The target is holin from Ikedavirus.

Target sequence: MKLGIPWPALIPRVITGLWGMWSAATSYAYLHETPSALEATETFLRLPIWEVWAIVTVTLVLGSVSPPFGPAWLQWVGAGLRTVGMAMCAGLLLAWSTEFFTADMARGWVTGKNYLMLSVLAMITAMSVSVNRFDLFAPTTPDMDLEVGGELRS

Starting minibinder sequence: MKEKEQLEKDIDELEKALLEFLKFLFFNPDASIEEDLEELSKFLEKAKEFIDKNKDNKPETLQAIALLYAVITAFSGYVEAREEAKKKK

A model of the two together, with the target as the first chain:
Amino acid sequence: MKLGIPWPALIPRVITGLWGMWSAATSYAYLHETPSALEATETFLRLPIWEVWAIVTVTLVLGSVSPPFGPAWLQWVGAGLRTVGMAMCAGLLLAWSTEFFTADMARGWVTGKNYLMLSVLAMITAMSVSVNRFDLFAPTTPDMDLEVGGELRS
Amino acid sequence: MKEKEQLEKDIDELEKALLEFLKFLFFNPDASIEEDLEELSKFLEKAKEFIDKNKDNKPETLQAIALLYAVITAFSGYVEAREEAKKKK
């Protein structure tokens, strides 16, 4: 990247941003109506489903735009926002999967399995975006060996 | 009607347990992992109680399982981020 932002810092933010756009589209899709198959989630959370996804969207967007530099507390807040946003995605998607598996509708299991897969992906993603920098290619350098590493620069 | 009212009370208890756990994490950033796990186990016990009480309300118990999954996911990330911060000292 020619903008001076290192690749490891981009990965959590780009991934979170893509999930945020998807969450925004999801919130918009249910702005005016909630399918009857999803009533259990609204009953349990006691909020309209579009509002729930809007909260997720705000959380993910704020985490996505958090700077990879600056004071440690800002990086900590950004990592927390990304993690919590993805955890909410994972939980909501699992909740939706269970509603579609238990719904009395034709091919409900098709939709249910899709949301289940997305939920697992969101859970794995939450662990990937919880760090300020994610390095896929540094298997031999734990954080304590990086005396000049990113989180150590605070 | 009575069952719906009882469900809402059970949800309120679960919500209270979640809020107590979140308050602990917020007000005790210096807590050890053992203290965090103890507080998490208190929430998990309340979630188990919810599921046991409401297992005939299958949609709601599945929602509670999804909540457990979300809390564990968020807790794992929280612990990792905090342990990284402690290493920086």
């Amino acid at each position: 990247m020619k903008l001076g932002i290192p690749w490891p810092a981009l990965i959590p933010r780009v991934i979170t941003g893509l999930w945020g756009m998807w969450s925004a589209a999801t919130s918009y899709a249910y702005l005016h109506e909630t399918p009857s198959a999803l009533e259990a989630t609204e009953t349990f959370l006691r909020l309209p489903i579009w509002e729930v996804w809007a909260i997720v969207t705000v959380t993910l967007v704020l985490g996505s735009v958090s700077p990879p530099f600056g004071p440690a507390w800002l990086q900590w807040v950004g990592a927390g926002l990304r993690t919590v946003g993805m955890a909410m995605c994972a939980g909501l998607l699992l909740a939706w999967s269970t509603e579609f598996f238990t719904a009395d509708m034709a091919r409900g299991w098709v939709t249910g399995k899709n949301y289940l897969m997305l939920s697992v992906l969101a859970m794995i993603t939450a662990m990937s975006v919880s760090v300020n920098r994610f390095d896929l290619f540094a298997p031999t350098t734990p954080d304590m060996d990086l005396e000049v590493g990113g989180e150590l620069r605070s | 009607m009575k069952e719906k009212e009882q469900l809402e009370k059970d949800i309120d208890e679960l919500e209270k347990a979640l809020l107590e756990f979140l308050k602990f994490l917020f007000f005790n950033p210096d807590a050890s992992i053992e203290e965090d796990l103890e507080e998490l186990s208190k929430f998990l016990e309340k979630a188990k109680e919810f599921i046991d009480k409401n297992k005939d309300n299958k949609p709601e118990t599945l929602q509670a399982i999804a909540l457990l999954y979300a809390v564990i996911t968020a807790f794992s990330g929280y612990v990792e981020a905090r342990e990284e911060a402690k290493k920086k000292k």

Every structure and change in binding described here comes from a computational model, not from measurement.

## Candidate 1

Q: What happens when the binder's third helix takes T to P at position 73 and R to E at position 82?

A: The pair is predicted to weaken binding greatly, so the starting design remains the running best. Binder T73 rests against target A87 and M123, and binder R82 against target W76, but the candidate cannot be placed reliably. Proline may disrupt the helix, although the charge reversal could also contribute.

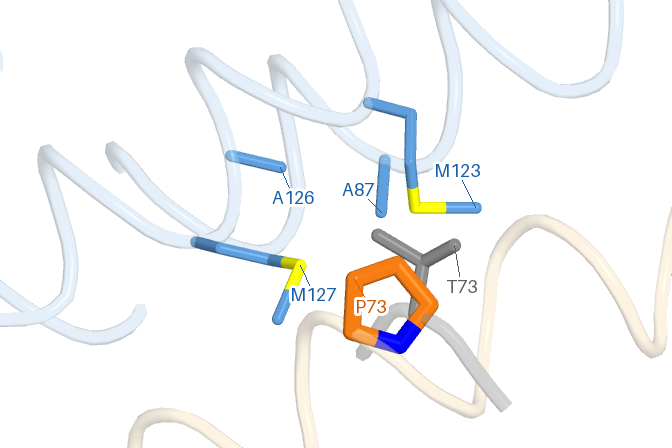
T to P at position 73, with the old side chain gray, the new one orange, and target A87, M123, A126 and M127 blue. Dashes in these pictures mark polar contacts in a single prediction; only those that persist from model to model count as bonds in the text.

## Candidate 2

Q: How do A to E at position 64 and A to P at position 70 fare?

A: This is expected to be a much weaker binder and is dropped. In the third helix, binder A64 lies against target F44, while binder A70 grazes target A87 and G91. No dependable complex emerges with the mutations. A charge beside an aromatic ring and a proline within the helix are both plausible causes.

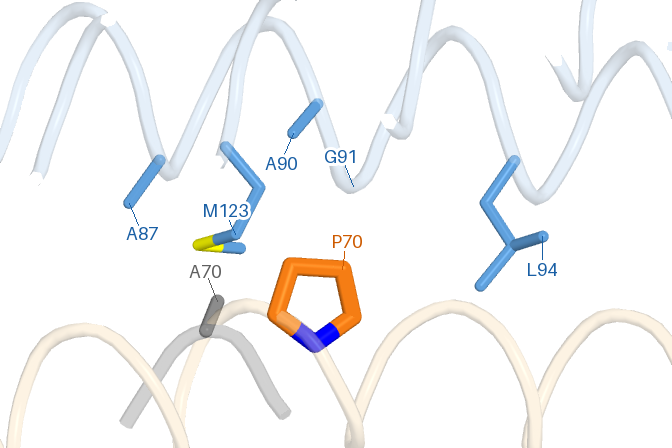
A to P at position 70, near target A87, G91 and L94.

## Candidate 3

Q: What about A to E at position 70 with A to I at position 74?

A: These are predicted to weaken binding sharply, and neither is kept. Both binder alanines lightly touch the target around A87, and the candidate's placement is uncertain. Larger side chains may not fit where the helices come so close, and glutamate could also bury a charge.

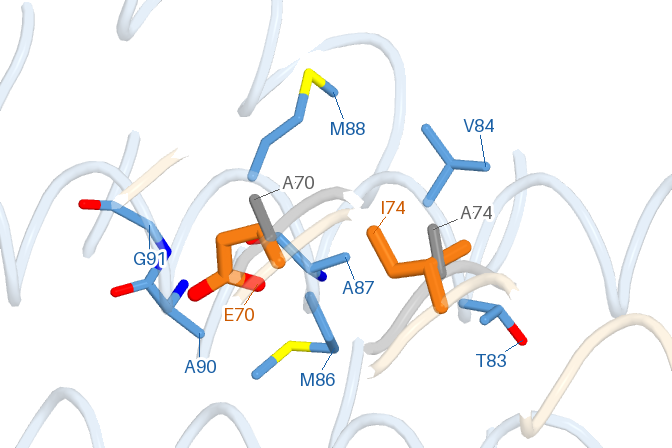
A to E at position 70 and A to I at position 74, overlaid on the earlier design's pose beside target T83, A87 and G91.

## Candidate 4

Q: Farther along the third helix, what follows from A to M at position 81 and E to D at position 84?

A: Together they are predicted to strengthen binding, making this the running best. Binder A81 only brushes target W76 and S130, whereas the long, flexible M81 nestles among target W76, A79, G80, T83 and S130. Binder E84 skims target V131, while the shorter D84 packs against it and hydrogen-bonds to the backbone of target N132. Binder Q63 also gains a hydrogen bond to target E99. Either mutation could account for the gain.

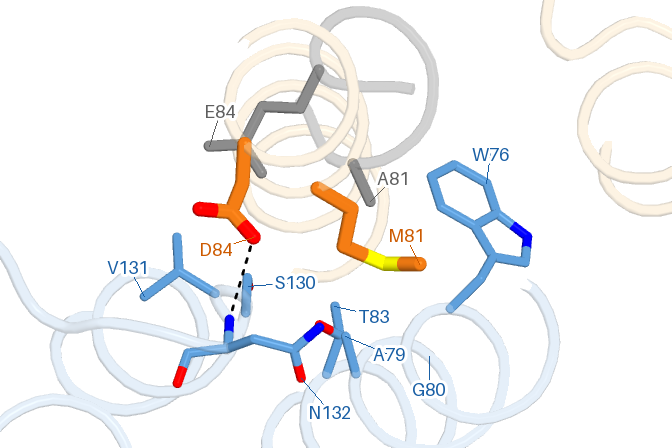
A to M at position 81 and E to D at position 84, with target W76, T83, S130, V131 and N132.

## Candidate 5

Q: What is the effect of L to V at position 62, Y to I at position 69 and D to S at position 84?

A: A far weaker binder is expected, so the running best stands. Binder L62 contacts target T98, and binder D84 engages target V131 and N132. Binder Y69 spans target A90, G91, L94, S119 and M123, hydrogen-bonding to that serine. The candidate has no trustworthy placement, perhaps because shorter side chains lose that reach and isoleucine lacks tyrosine's hydroxyl.

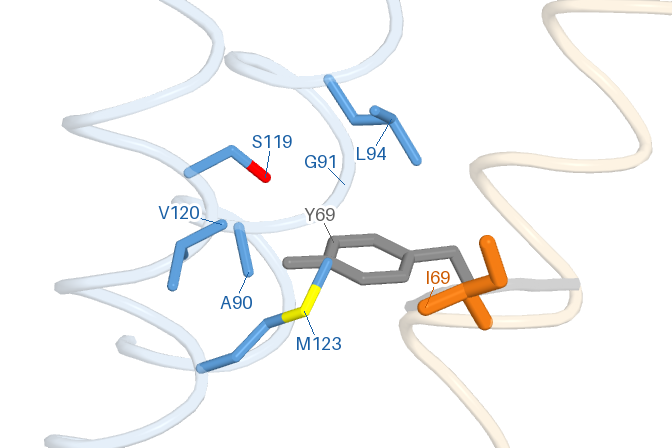
Y to I at position 69, among target A90, L94, S119 and M123.

## Candidate 6

Q: How does binding respond to D to N at position 12 and E to D at position 60?

A: It is predicted to stay about the same, and the mutations are not adopted. In the first helix, binder D12's salt bridge to target R46 becomes a hydrogen bond from asparagine, suggesting that a neutral polar partner can serve. Binder position 60 only grazes target F44 either way. Binder L14 and L67 lose their packing against target F44, and binder Y69 against target G91.

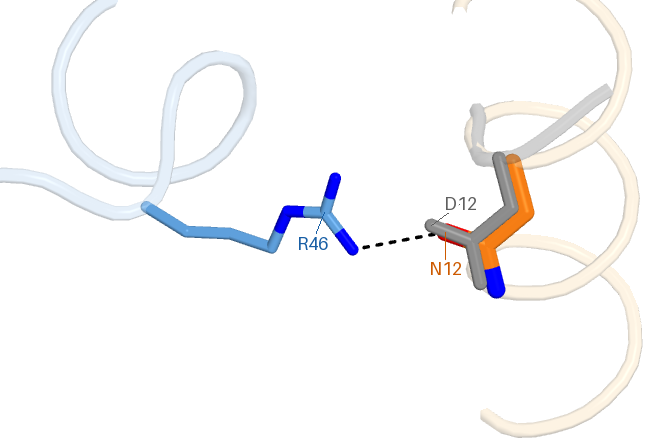
D to N at position 12, beside target R46.

## Candidate 7

Q: What comes of E to L at position 15 and P to M at position 59?

A: This is expected to be a stronger binder and becomes the running best. Binder E15 gives up its salt bridge to target R46 for leucine's faint contact with target F44 and L45. Early in the third helix, binder P59 hardly reaches target A40, but M59 packs against target A40 and E99. Binder E80 gains contact with target M127, while the packing lost in candidate 6 is lost here too. The added packing may outweigh the salt bridge, though neither mutation is tested alone.

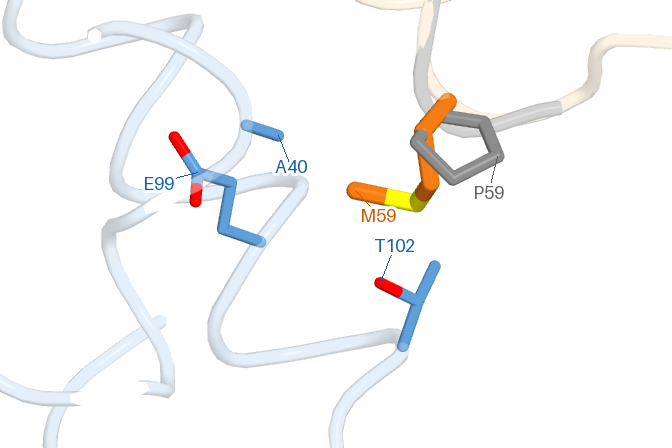
P to M at position 59, with target A40, E99 and T102.

## Candidate 8

Q: Where do I to M at position 11, F to I at position 26 and F to L at position 50 lead?

A: They are predicted to weaken binding severely and are discarded. Binder I11 and F50, from the first and second helices, both contact target F44. Binder F26 touches target V77, with a backbone hydrogen bond to target W76. The model cannot settle on a complex for the candidate. All three replacements are hydrophobic, so shape may matter, either at the interface or within the binder's fold.

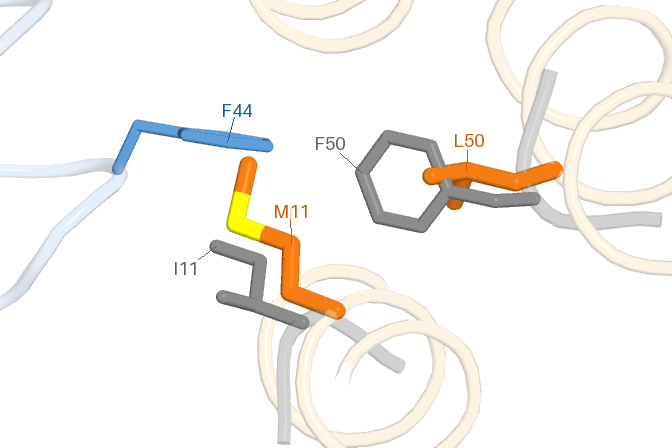
I to M at position 11 and F to L at position 50, around target F44.

## Candidate 9

Q: What do L to F at position 62 and Y to R at position 69 do?

A: The result is expected to be a much weaker binder, leaving the running best in place. Its position on the target is unresolved. Arginine would bring a charge to the largely nonpolar patch of target A90, L94 and M123 that binder Y69 covers, and phenylalanine might crowd target T98. As in candidate 5, both positions change together, so their effects cannot be separated.

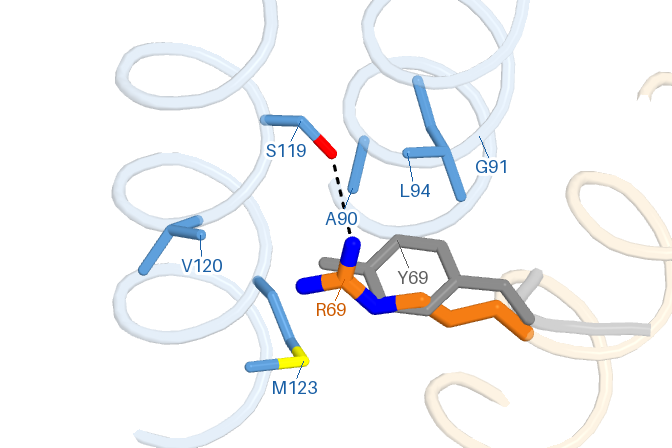
Y to R at position 69, near target A90, L94, S119 and M123.

## Candidate 10

Q: How about E to R at position 60 and L to V at position 67?

A: Predicted binding is essentially unchanged, and neither mutation carries forward. Binder V67 packs against target F44, which leucine only brushed, but binder Y69 loses a hydrogen bond to target S119, and binder A85 loses contact with target W76. Binder position 60 remains on the fringe, which may explain why reversing its charge is tolerated.

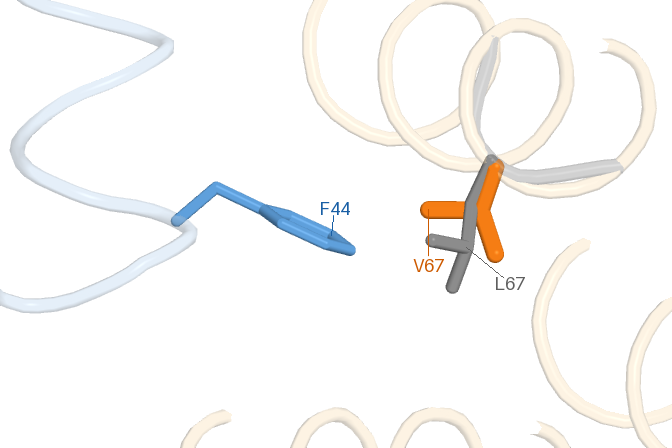
L to V at position 67, beside target F44.

## Candidate 11

Q: What results from L to I at position 67, A to G at position 70 and Y to V at position 78?

A: The trio is predicted to strengthen binding and gives a new running best. Binder I67 turns a glancing contact with target F44 into packing. Binder G70, like alanine, just touches target A87 and G91. Binder V78 gives up tyrosine's contact with target W76 and skims target T83.

The first helix also engages more: binder L22 meets target V84, binder F26 reaches target L81, and binder L25 makes a backbone hydrogen bond to target W76. Binder Q63 and A85 lose their packing against target A40 and W76, respectively. Smaller residues at positions 70 and 78 may let the binder settle closer, but no single mutation can be credited.

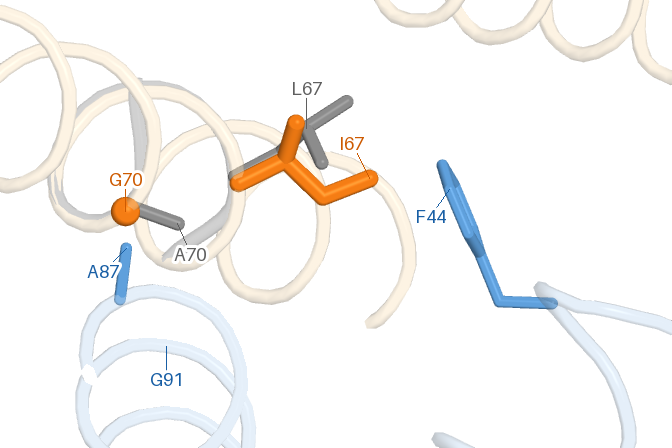
A to G at position 70 and L to I at position 67, with target F44, A87 and G91.

## Candidate 12

Q: Near the binder's C-terminus, what happens with A to M at position 85 and K to R at position 88?

A: An about equally strong binder is expected, so the running best stays. Binder M85 reaches target W76, where alanine has no consistent contact, and binder R88 preserves lysine's hydrogen bond to target Q75. The contacts do not explain why the extra packing brings no gain.

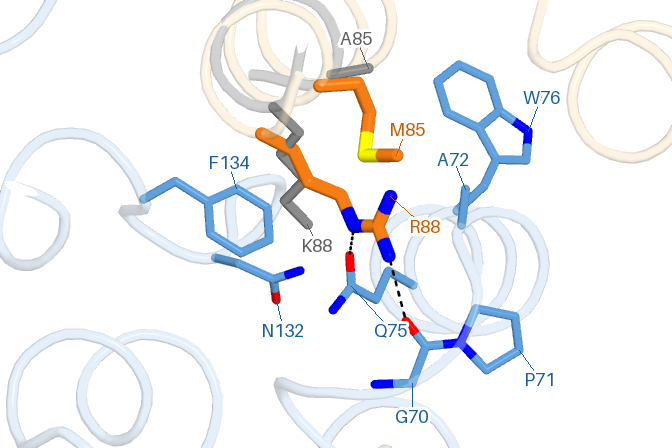
A to M at position 85 and K to R at position 88, near target Q75, W76 and N132.

## Candidate 13

Q: How does the design fare with Q to F at position 63 and M to Q at position 81?

A: These mutations are predicted to weaken binding greatly and are set aside. Binder Q63 hydrogen-bonds to target T41 and packs against target F44, while binder M81 fills the site between target W76 and S130. No reliable arrangement is found for the candidate. Phenylalanine's side chain cannot make that hydrogen bond, and glutamine is more polar than methionine, so either may be a poor match.

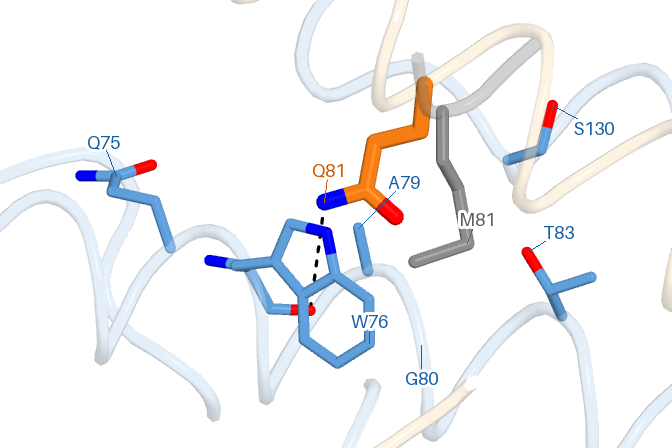
M to Q at position 81, among target W76, A79, G80, T83 and S130.

## Candidate 14

Q: What follows from F to L at position 26 and F to L at position 50?

A: This is expected to be a weaker binder and is not kept. Binder F26 covers target V77, G80, L81 and V84. Leucine retains only target G80 and V84, though it adds a backbone hydrogen bond to target W76. Binder L50 still contacts target F44. Elsewhere, binder L14 and V78 gain packing while binder E80 and M81 lose some. Reduced coverage at position 26 is a plausible cause, but position 50 may contribute.

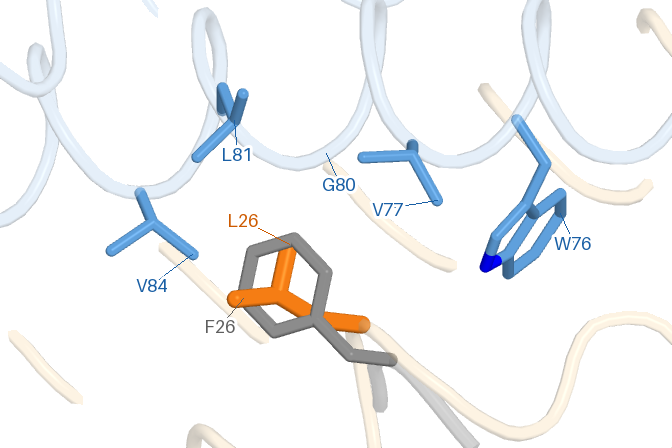
F to L at position 26, against target W76, V77, G80, L81 and V84.

## Candidate 15

Q: What is the effect of G to K at position 77, V to N at position 78 and E to Y at position 80?

A: They are predicted to weaken binding by a wide margin, and the running best holds. Binder G77 lies close to target T83, M127 and S130, binder V78 grazes target T83, and binder E80 rests on target M127. The candidate cannot be positioned with confidence. Lysine may not fit in glycine's space, although the other mutations could also interfere.

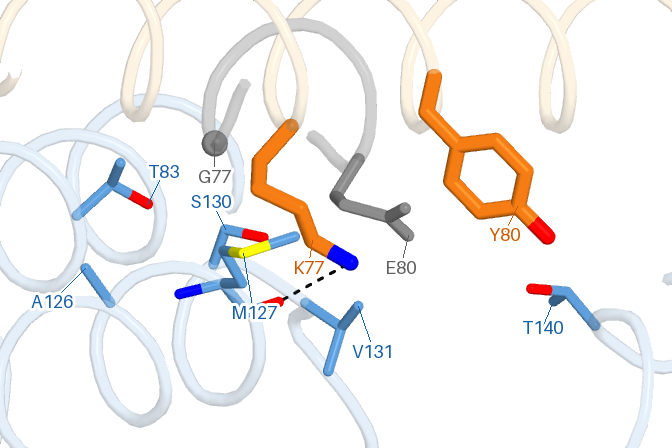
G to K at position 77 and E to Y at position 80, with target T83, M127, S130 and V131.

## What the predictions favor

The overall best is candidate 11, which includes the mutations of candidates 4 and 7 and is expected to be a far stronger binder than the starting design.

Final sequence: MKEKEQLEKDIDELLKALLEFLKFLFFNPDASIEEDLEELSKFLEKAKEFIDKNKDNKMETLQAIAILYGVITAFSGVVEMREDAKKKK

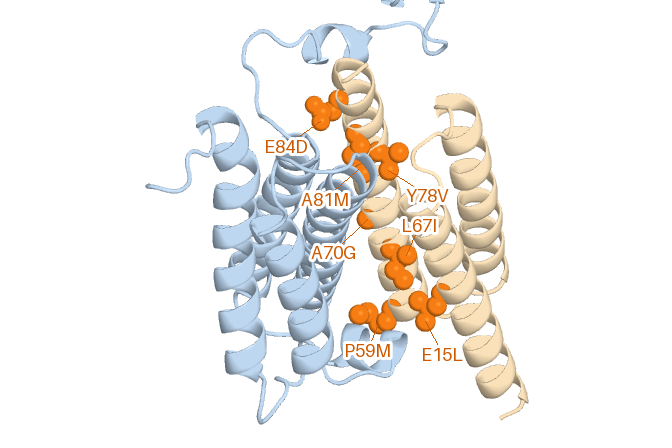
The whole final complex, with the target pale blue, the binder pale orange, and side chains that differ from the start as orange spheres.

The predictions favor a mostly nonpolar interface carried by the binder's third helix. Methionines at binder positions 59 and 81 reach target A40 and the site beside target W76, respectively, and binder L62 meets target T98. Hydrophobic binder I11, F50 and I67 gather around target F44, while aromatic binder F26 covers target V77, L81 and V84.

Polar groups are favored where they have partners: binder Q63 with target T41, binder Y69 with target S119, binder D84 with the backbone of target N132, and binder D12 with target R46. Binder positions 12, 60, 85 and 88 appear to tolerate some variation.

The predictions also favor small residues at binder positions 64, 70, 74 and 77. They argue against prolines in the middle of the third helix, charges facing nonpolar patches, and replacing binder F26, Q63, Y69 or M81. Because every candidate combines mutations, these preferences for individual positions remain inferences.